# Side-chain edits in a minibinder against ribonuclease VapC

The target is ribonuclease VapC from Chitinophagaceae.

Target sequence: MSGSKFLADTNILLYILDANEAVRPFLEDELYVSEISVIELLGLKGITQKQSAIRQALLDTCTIVYLNEAIRSLAISMKQQKVIKVPDAIIAASALQMGLPLLTADKGFKKIQQLPLLLIEP

Starting binder sequence: MRLSADDLFDMLFALLRLFQGDDEPPRRRRRASPPASEDIEELIIAAIAFILVMLMSNRRRRRRRRRRRRRRR

Structure prediction before any mutation:
Amino acid sequence: MSGSKFLADTNILLYILDANEAVRPFLEDELYVSEISVIELLGLKGITQKQSAIRQALLDTCTIVYLNEAIRSLAISMKQQKVIKVPDAIIAASALQMGLPLLTADKGFKKIQQLPLLLIEP
Amino acid sequence: MRLSADDLFDMLFALLRLFQGDDEPPRRRRRASPPASEDIEELIIAAIAFILVMLMSNRRRRRRRRRRRRRRR
């Protein structure tokens, strides 16, 4: 599947930083991430300058999807219909708006029926 | 020497594990850590960043090959 594009949730980025082999098949592909994931990854309490530099270097290889009115509307609709936390709703809505499958290890996203999932088992 | 994507991933993962140095119970949680040279840690960080840039370059080359077919193999 070379040349594929997908939106990765925050935990996928953490698996990369932990050198988890489960993410290796996807590292050549274009990774999109929500700005929520940027905040979660760089907003670690007590983060060192060196940790921040490595995390920023990883994020620099990704395309960041910013919240906009369309994504907000999708996330609102998801929260009205499903039990889902706001960060997950924004991540799922970002993937839907971009027309990208969501790369995640969280099977809870299966409840979003129109969202294609690439599930990994870490 | 030409590096495949798998070679780059192996190097990246090895460097990430070395930087963390704590896949096992890290004993240097505080002042017990020897002042491992800041130069060494900076080199590891630079190497990780370099490999990530190389991986990004490979992604861009793969996109260009899809569009323009290699003229010659």

All structures and binding outcomes described here are computational predictions rather than measurements.

## Variant 1

With binder edits D10->A, I45->L and R62->E, the variant ranks worse than the parent sequence, initially the starting binder, and is dropped. No reliable binding mode emerges. In the parent, D10 and R62 form salt bridges with target R24 and E28, while I45 rests against target K50 and I54. Removing both charge pairs and putting an acid near E28 could be costly, but the edits cannot be separated.

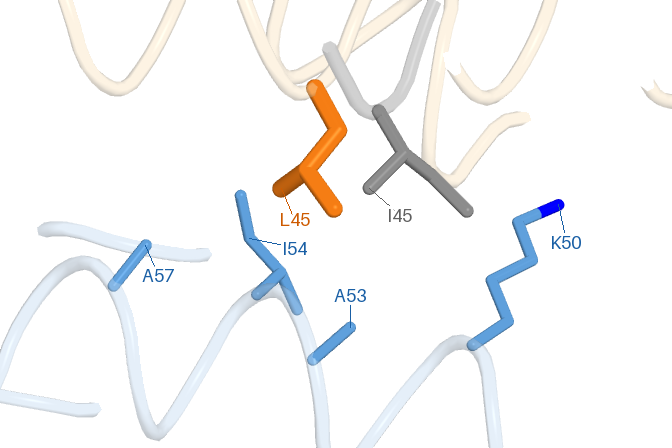
The I45->L edit near target K50, A53, I54 and A57, with the old side chain gray, the new one orange and target residues blue. These views use one predicted model apiece and draw its polar contacts as dashes; the text goes by what most predictions agree on, which may be fewer bonds.

## Variant 2

L16->Y alone is predicted to bind much more weakly and is discarded. The parent's L16, in the first helix, makes a hydrophobic contact with target L17. With tyrosine, the binder has no dependable placement, suggesting that a large, rigid ring does not fit here.

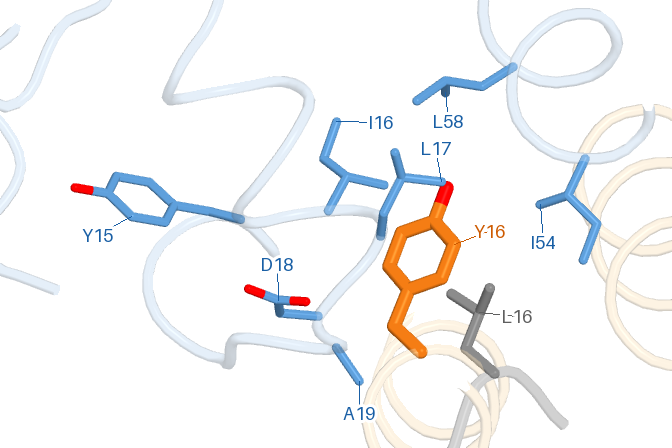
L16->Y laid onto the parent's pose, near target I16, L17, A19, I54 and L58.

## Variant 3

The combination R17->K, I45->R, M56->A and R63->L underperforms in silico and is not kept. Its position on the target is uncertain. Parent R17 hydrogen-bonds to the backbone of target A19, M56 lies against target T61, and R63 pairs with target E30. Disturbing these contacts could matter, as could bringing a positive charge from binder position 45 toward target K50.

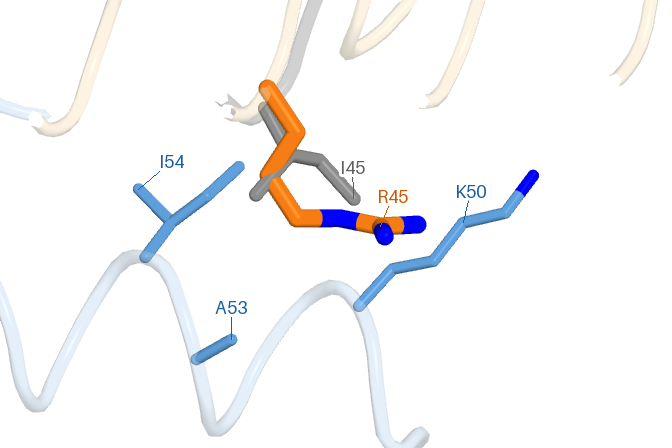
I45->R with target K50, A53 and I54.

## Variant 4

A5->V, F9->Y and L16->I together score below the parent sequence, which is retained. The prediction does not settle on a complex. Along the parent's first helix, A5 meets target E28, F9 covers target R24, L27 and E28, and L16 meets target L17. Extra bulk or altered branching may crowd this face, although no single edit can be blamed.

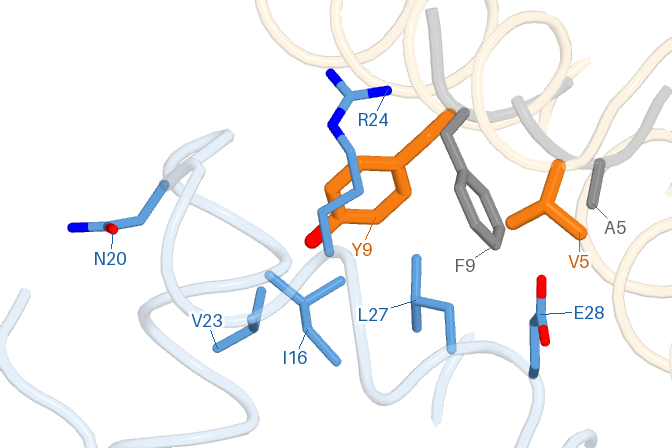
F9->Y and A5->V near target R24, L27 and E28.

## Variant 5

R62->N ranks level with the parent sequence and is not adopted. In the second helix, R62 lies against target E28 and forms a salt bridge with it, whereas the shorter, neutral asparagine only grazes that residue. The charge pair appears dispensable.

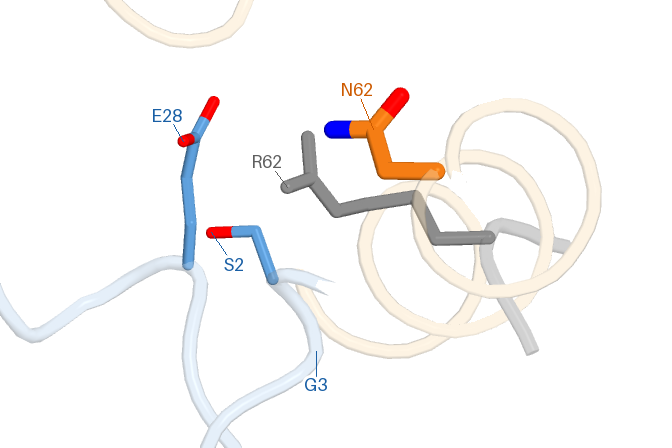
R62->N with target S2, G3 and E28.

## Variant 6

R62->K also scores about the same, leaving the parent sequence in place. Lysine keeps the positive charge but makes only marginal contact with target E28, without the salt bridge. Its similarity to asparagine suggests that charge at this position adds little.

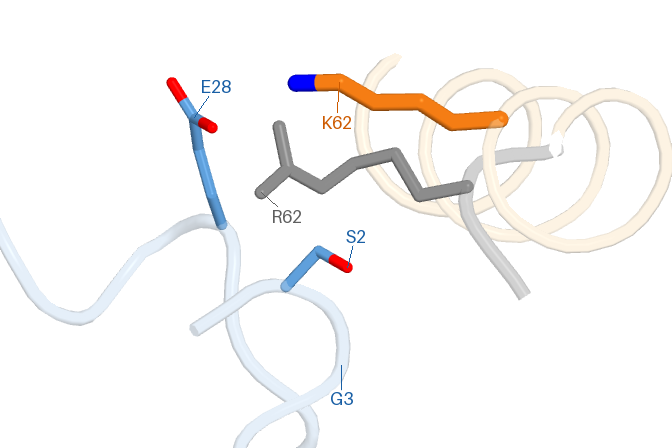
R62->K with target S2, G3 and E28.

## Variant 7

Carrying D6->E, L16->E and R59->H, this variant ranks far worse and is set aside. No trustworthy pose is found. Parent D6 has a backbone hydrogen bond with target R24, and R59 hydrogen-bonds to the backbone of target L27, D29 and T61. Histidine probably cannot span that site, and glutamate at position 16 puts a charge against hydrophobic target L17. Either could contribute to the decline.

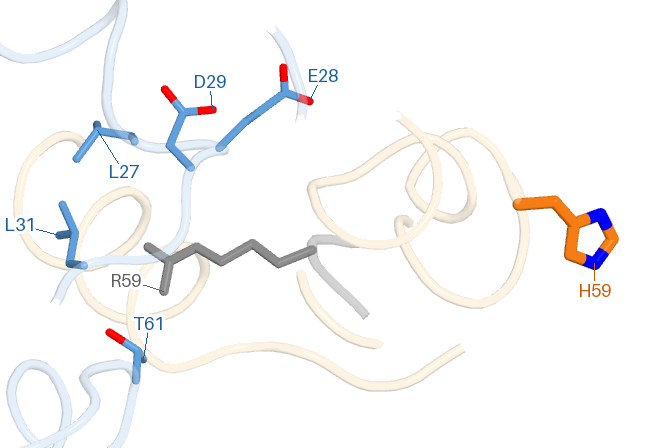
R59->H laid onto the parent's pose, with target L27, E28, D29, L31 and T61.

## Variant 8

F13->Y, L16->I and R27->K give weaker predicted binding, so the parent sequence stands. The binding mode is unresolved. Parent F13 nestles among target A19, N20, E21, R24 and L27, while binder R27 sits in a loop without a persistent contact. L16->I is shared with variant 4, raising the unproven possibility that its branching near the backbone fits poorly beside target L17.

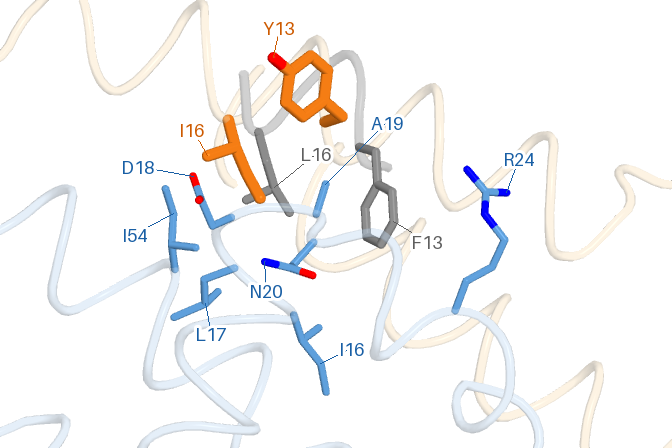
F13->Y and L16->I near target L17, A19, N20, R24 and I54.

## Variant 9

F9->L, I45->N and R66->Y leave the ranking essentially unchanged and are not carried forward. Binder L9 keeps target R24 and L27 but loses E28, and binder N45 keeps target I54 but loses K50. At position 66, a faint contact with target G3 disappears. Neither an aromatic ring at position 9 nor a large hydrophobic group at 45 seems essential.

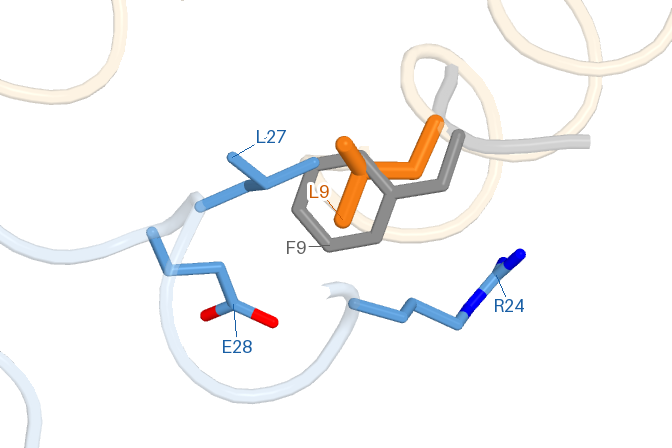
F9->L with target R24, L27 and E28.

## Variant 10

Q20->N outperforms the parent sequence in silico and replaces it. Both amides, at the end of the binder's first helix, hydrogen-bond to the backbone of target L17, so the contacts alone do not explain the gain. Asparagine is one methylene shorter and may make the same bond with less flexibility to give up.

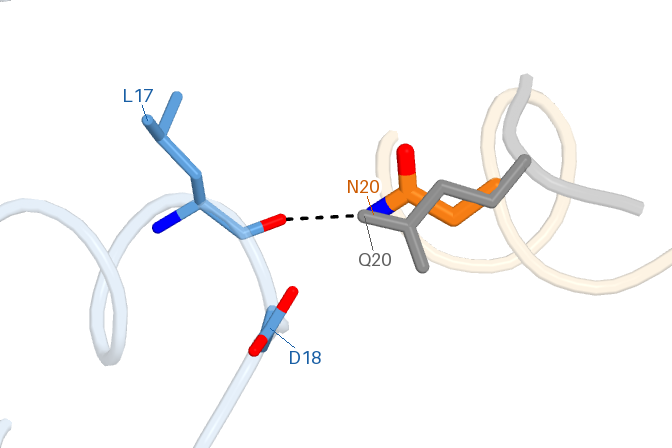
Q20->N with target L17 and D18.

## Variant 11

The variant with F13->N, I45->R and R65->F scores below the new parent sequence and is dropped. The binder adopts a different pose. N13 only skims target E21 and R24, losing the broad contact of phenylalanine. Binder R45 leaves target K50 and I54 to lie against D18 and hydrogen-bond to the A19 backbone. Position 65 has no lasting contact in either form. Losing the ring and adding charge to a hydrophobic contact may both encourage the shift.

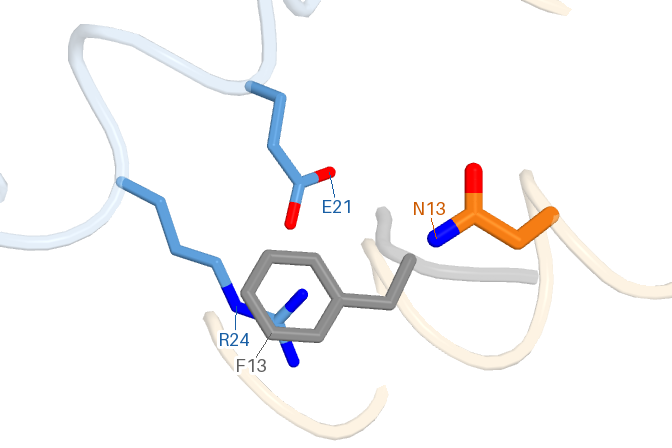
F13->N with target E21 and R24, the old binder laid onto the variant's pose.

## Variant 12

F13->Y, D39->R, R59->L and R65->A are together predicted to bind far more weakly, and none is kept. The complex is poorly defined. Binder D39 and R65 have no regular target partners in the parent, and tyrosine retains a ring at position 13. Leucine, however, cannot supply the side-chain hydrogen bonds of R59 to the target backbone. This makes R59->L a plausible cause, consistent with variant 7, though it is not isolated.

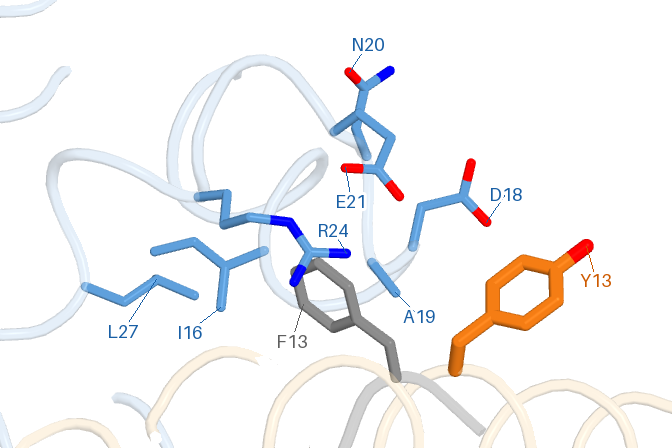
F13->Y with target A19, N20, E21, R24 and L27.

## Variant 13

With D6->E, I45->V and A49->Q, the variant ranks far better and becomes the parent sequence. V45 preserves contact with target K50 and I54 using a smaller side chain. Q49 brushes target A53 as well as the A57 that alanine reached, and position 6 remains only lightly in touch with target R24. Elsewhere, binder L52 gains contact with target T61, while R59 no longer lies against target D29. The second helix may seat better, but these modest changes do not fully explain so large a gain or assign it to one edit.

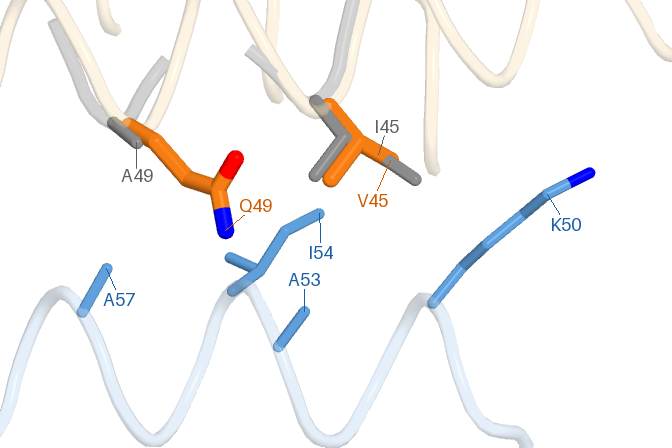
I45->V and A49->Q with target K50, A53, I54 and A57.

## Variant 14

A5->S, F9->T, E42->D and M56->K yield tighter predicted binding, and all enter the parent sequence. D42 forms a salt bridge with target K50, which E42 scarcely reached. K56 keeps methionine's contact with target T61 and adds a hydrogen bond to the backbone of target D60. S5 stays against target E28, while T9 gives up E28 but holds target R24 and L27. Binder R62 loses a hydrogen bond to target S2. The new polar contacts may outweigh these losses, though their separate effects are unknown.

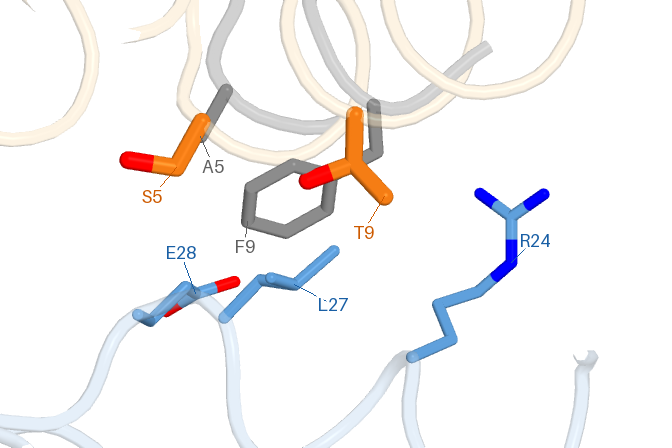
F9->T and A5->S with target R24, L27 and E28.

## Variant 15

L16->Q, E41->Q and R62->F score on a par with the parent sequence and are not adopted. Q16 still lies against target L17, so a flexible, neutral side chain appears acceptable there. Q41 stays beside target K50 without the salt bridge, perhaps tolerated because binder D42 offers another negative charge. F62 loses the salt bridge and backbone hydrogen bond to target E28, again suggesting that position 62 matters little.

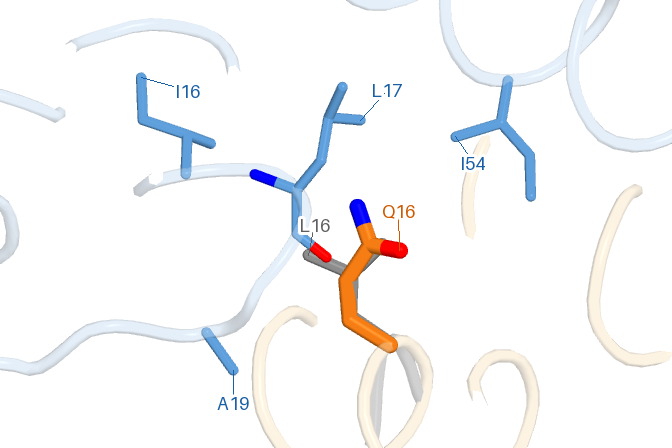
L16->Q with target I16, L17, A19 and I54.

## Variant 16

Predicted binding is about unchanged with T9->I, P25->R, K56->R and R63->A, and the parent sequence is retained. I9 contacts target R24 and L27 as threonine does, and loop position 25 has no regular partner before or after. R56 keeps the hydrogen bond to the target D60 backbone but loses contact with T61. Salt bridges from binder R63 to target E30 and from binder E41 to target K50 both disappear, so neither seems critical here.

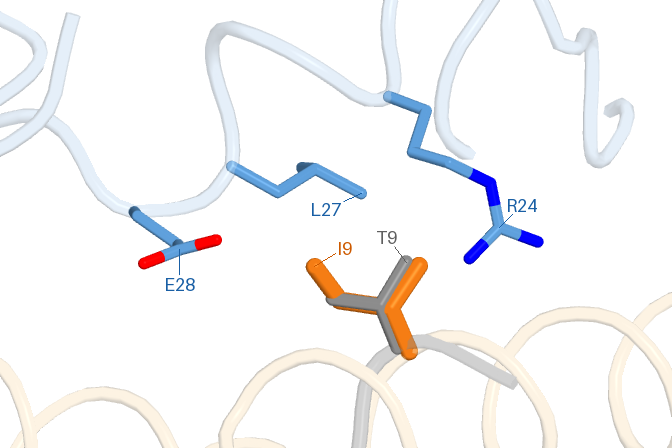
T9->I with target R24, L27 and E28.

## Variant 17

F13->Y alone ranks about the same and is not carried forward. Tyrosine keeps contact with target A19, N20, R24 and L27, loses E21, and adds hydrogen bonds to the backbone of target N20 and R24. Binder L12 also comes against target L27. The new bonds may only repay the cost of removing water from the hydroxyl. This result points to the other edits in variants 8 and 12, although those had different parents.

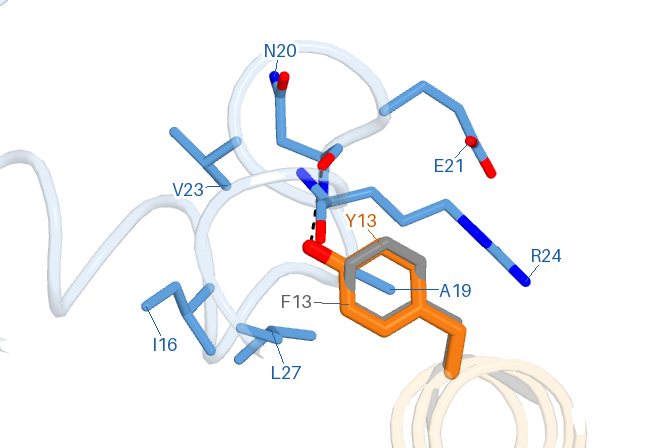
F13->Y with target I16, A19, N20, E21, V23, R24 and L27.

## Final design and what the predictions favor

The best design is variant 14, which carries A5->S, D6->E, F9->T, Q20->N, E42->D, I45->V, A49->Q and M56->K. It ranks far better than the starting binder, and its modelled interface is well defined.

Final binder sequence: MRLSSEDLTDMLFALLRLFNGDDEPPRRRRRASPPASEDIEDLIVAAIQFILVMLKSNRRRRRRRRRRRRRRR

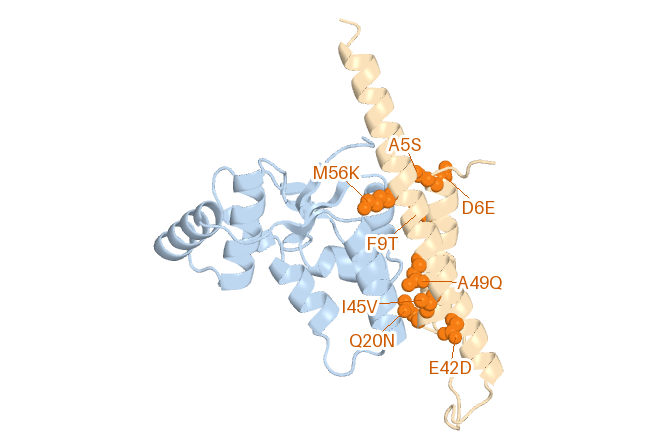
The final complex, with the target pale blue, the binder pale orange and side chains that differ from the start as orange spheres.

On the binder's first helix, the predictions favor an aromatic ring, phenylalanine or tyrosine, at position 13 between target A19, R24 and L27. Position 16 suits leucine against target L17 and appears to tolerate glutamine. Asparagine is preferred over glutamine at position 20 for bonding to the target L17 backbone, the only gain traced to a single edit. Position 9 accepts threonine, leucine or isoleucine. Binder D10 and R17 pair with target R24 and E21, though neither is tested alone.

On the second helix, the favored design sets hydrophobic V45, I48 and L52 along target I54, A57 and L58, with F19 from the first helix also meeting I54. Acidic side chains at 38, 41 and 42 surround target K50. A long basic residue at 56 and arginine at 59 hydrogen-bond to the target backbone, whereas the salt bridges from positions 62 and 63 appear optional.

The predictions argue most directly against tyrosine at position 16. On evidence from combined edits only, they also discourage isoleucine or glutamate at 16, removing the ring at 13, placing arginine at 45 and replacing R59.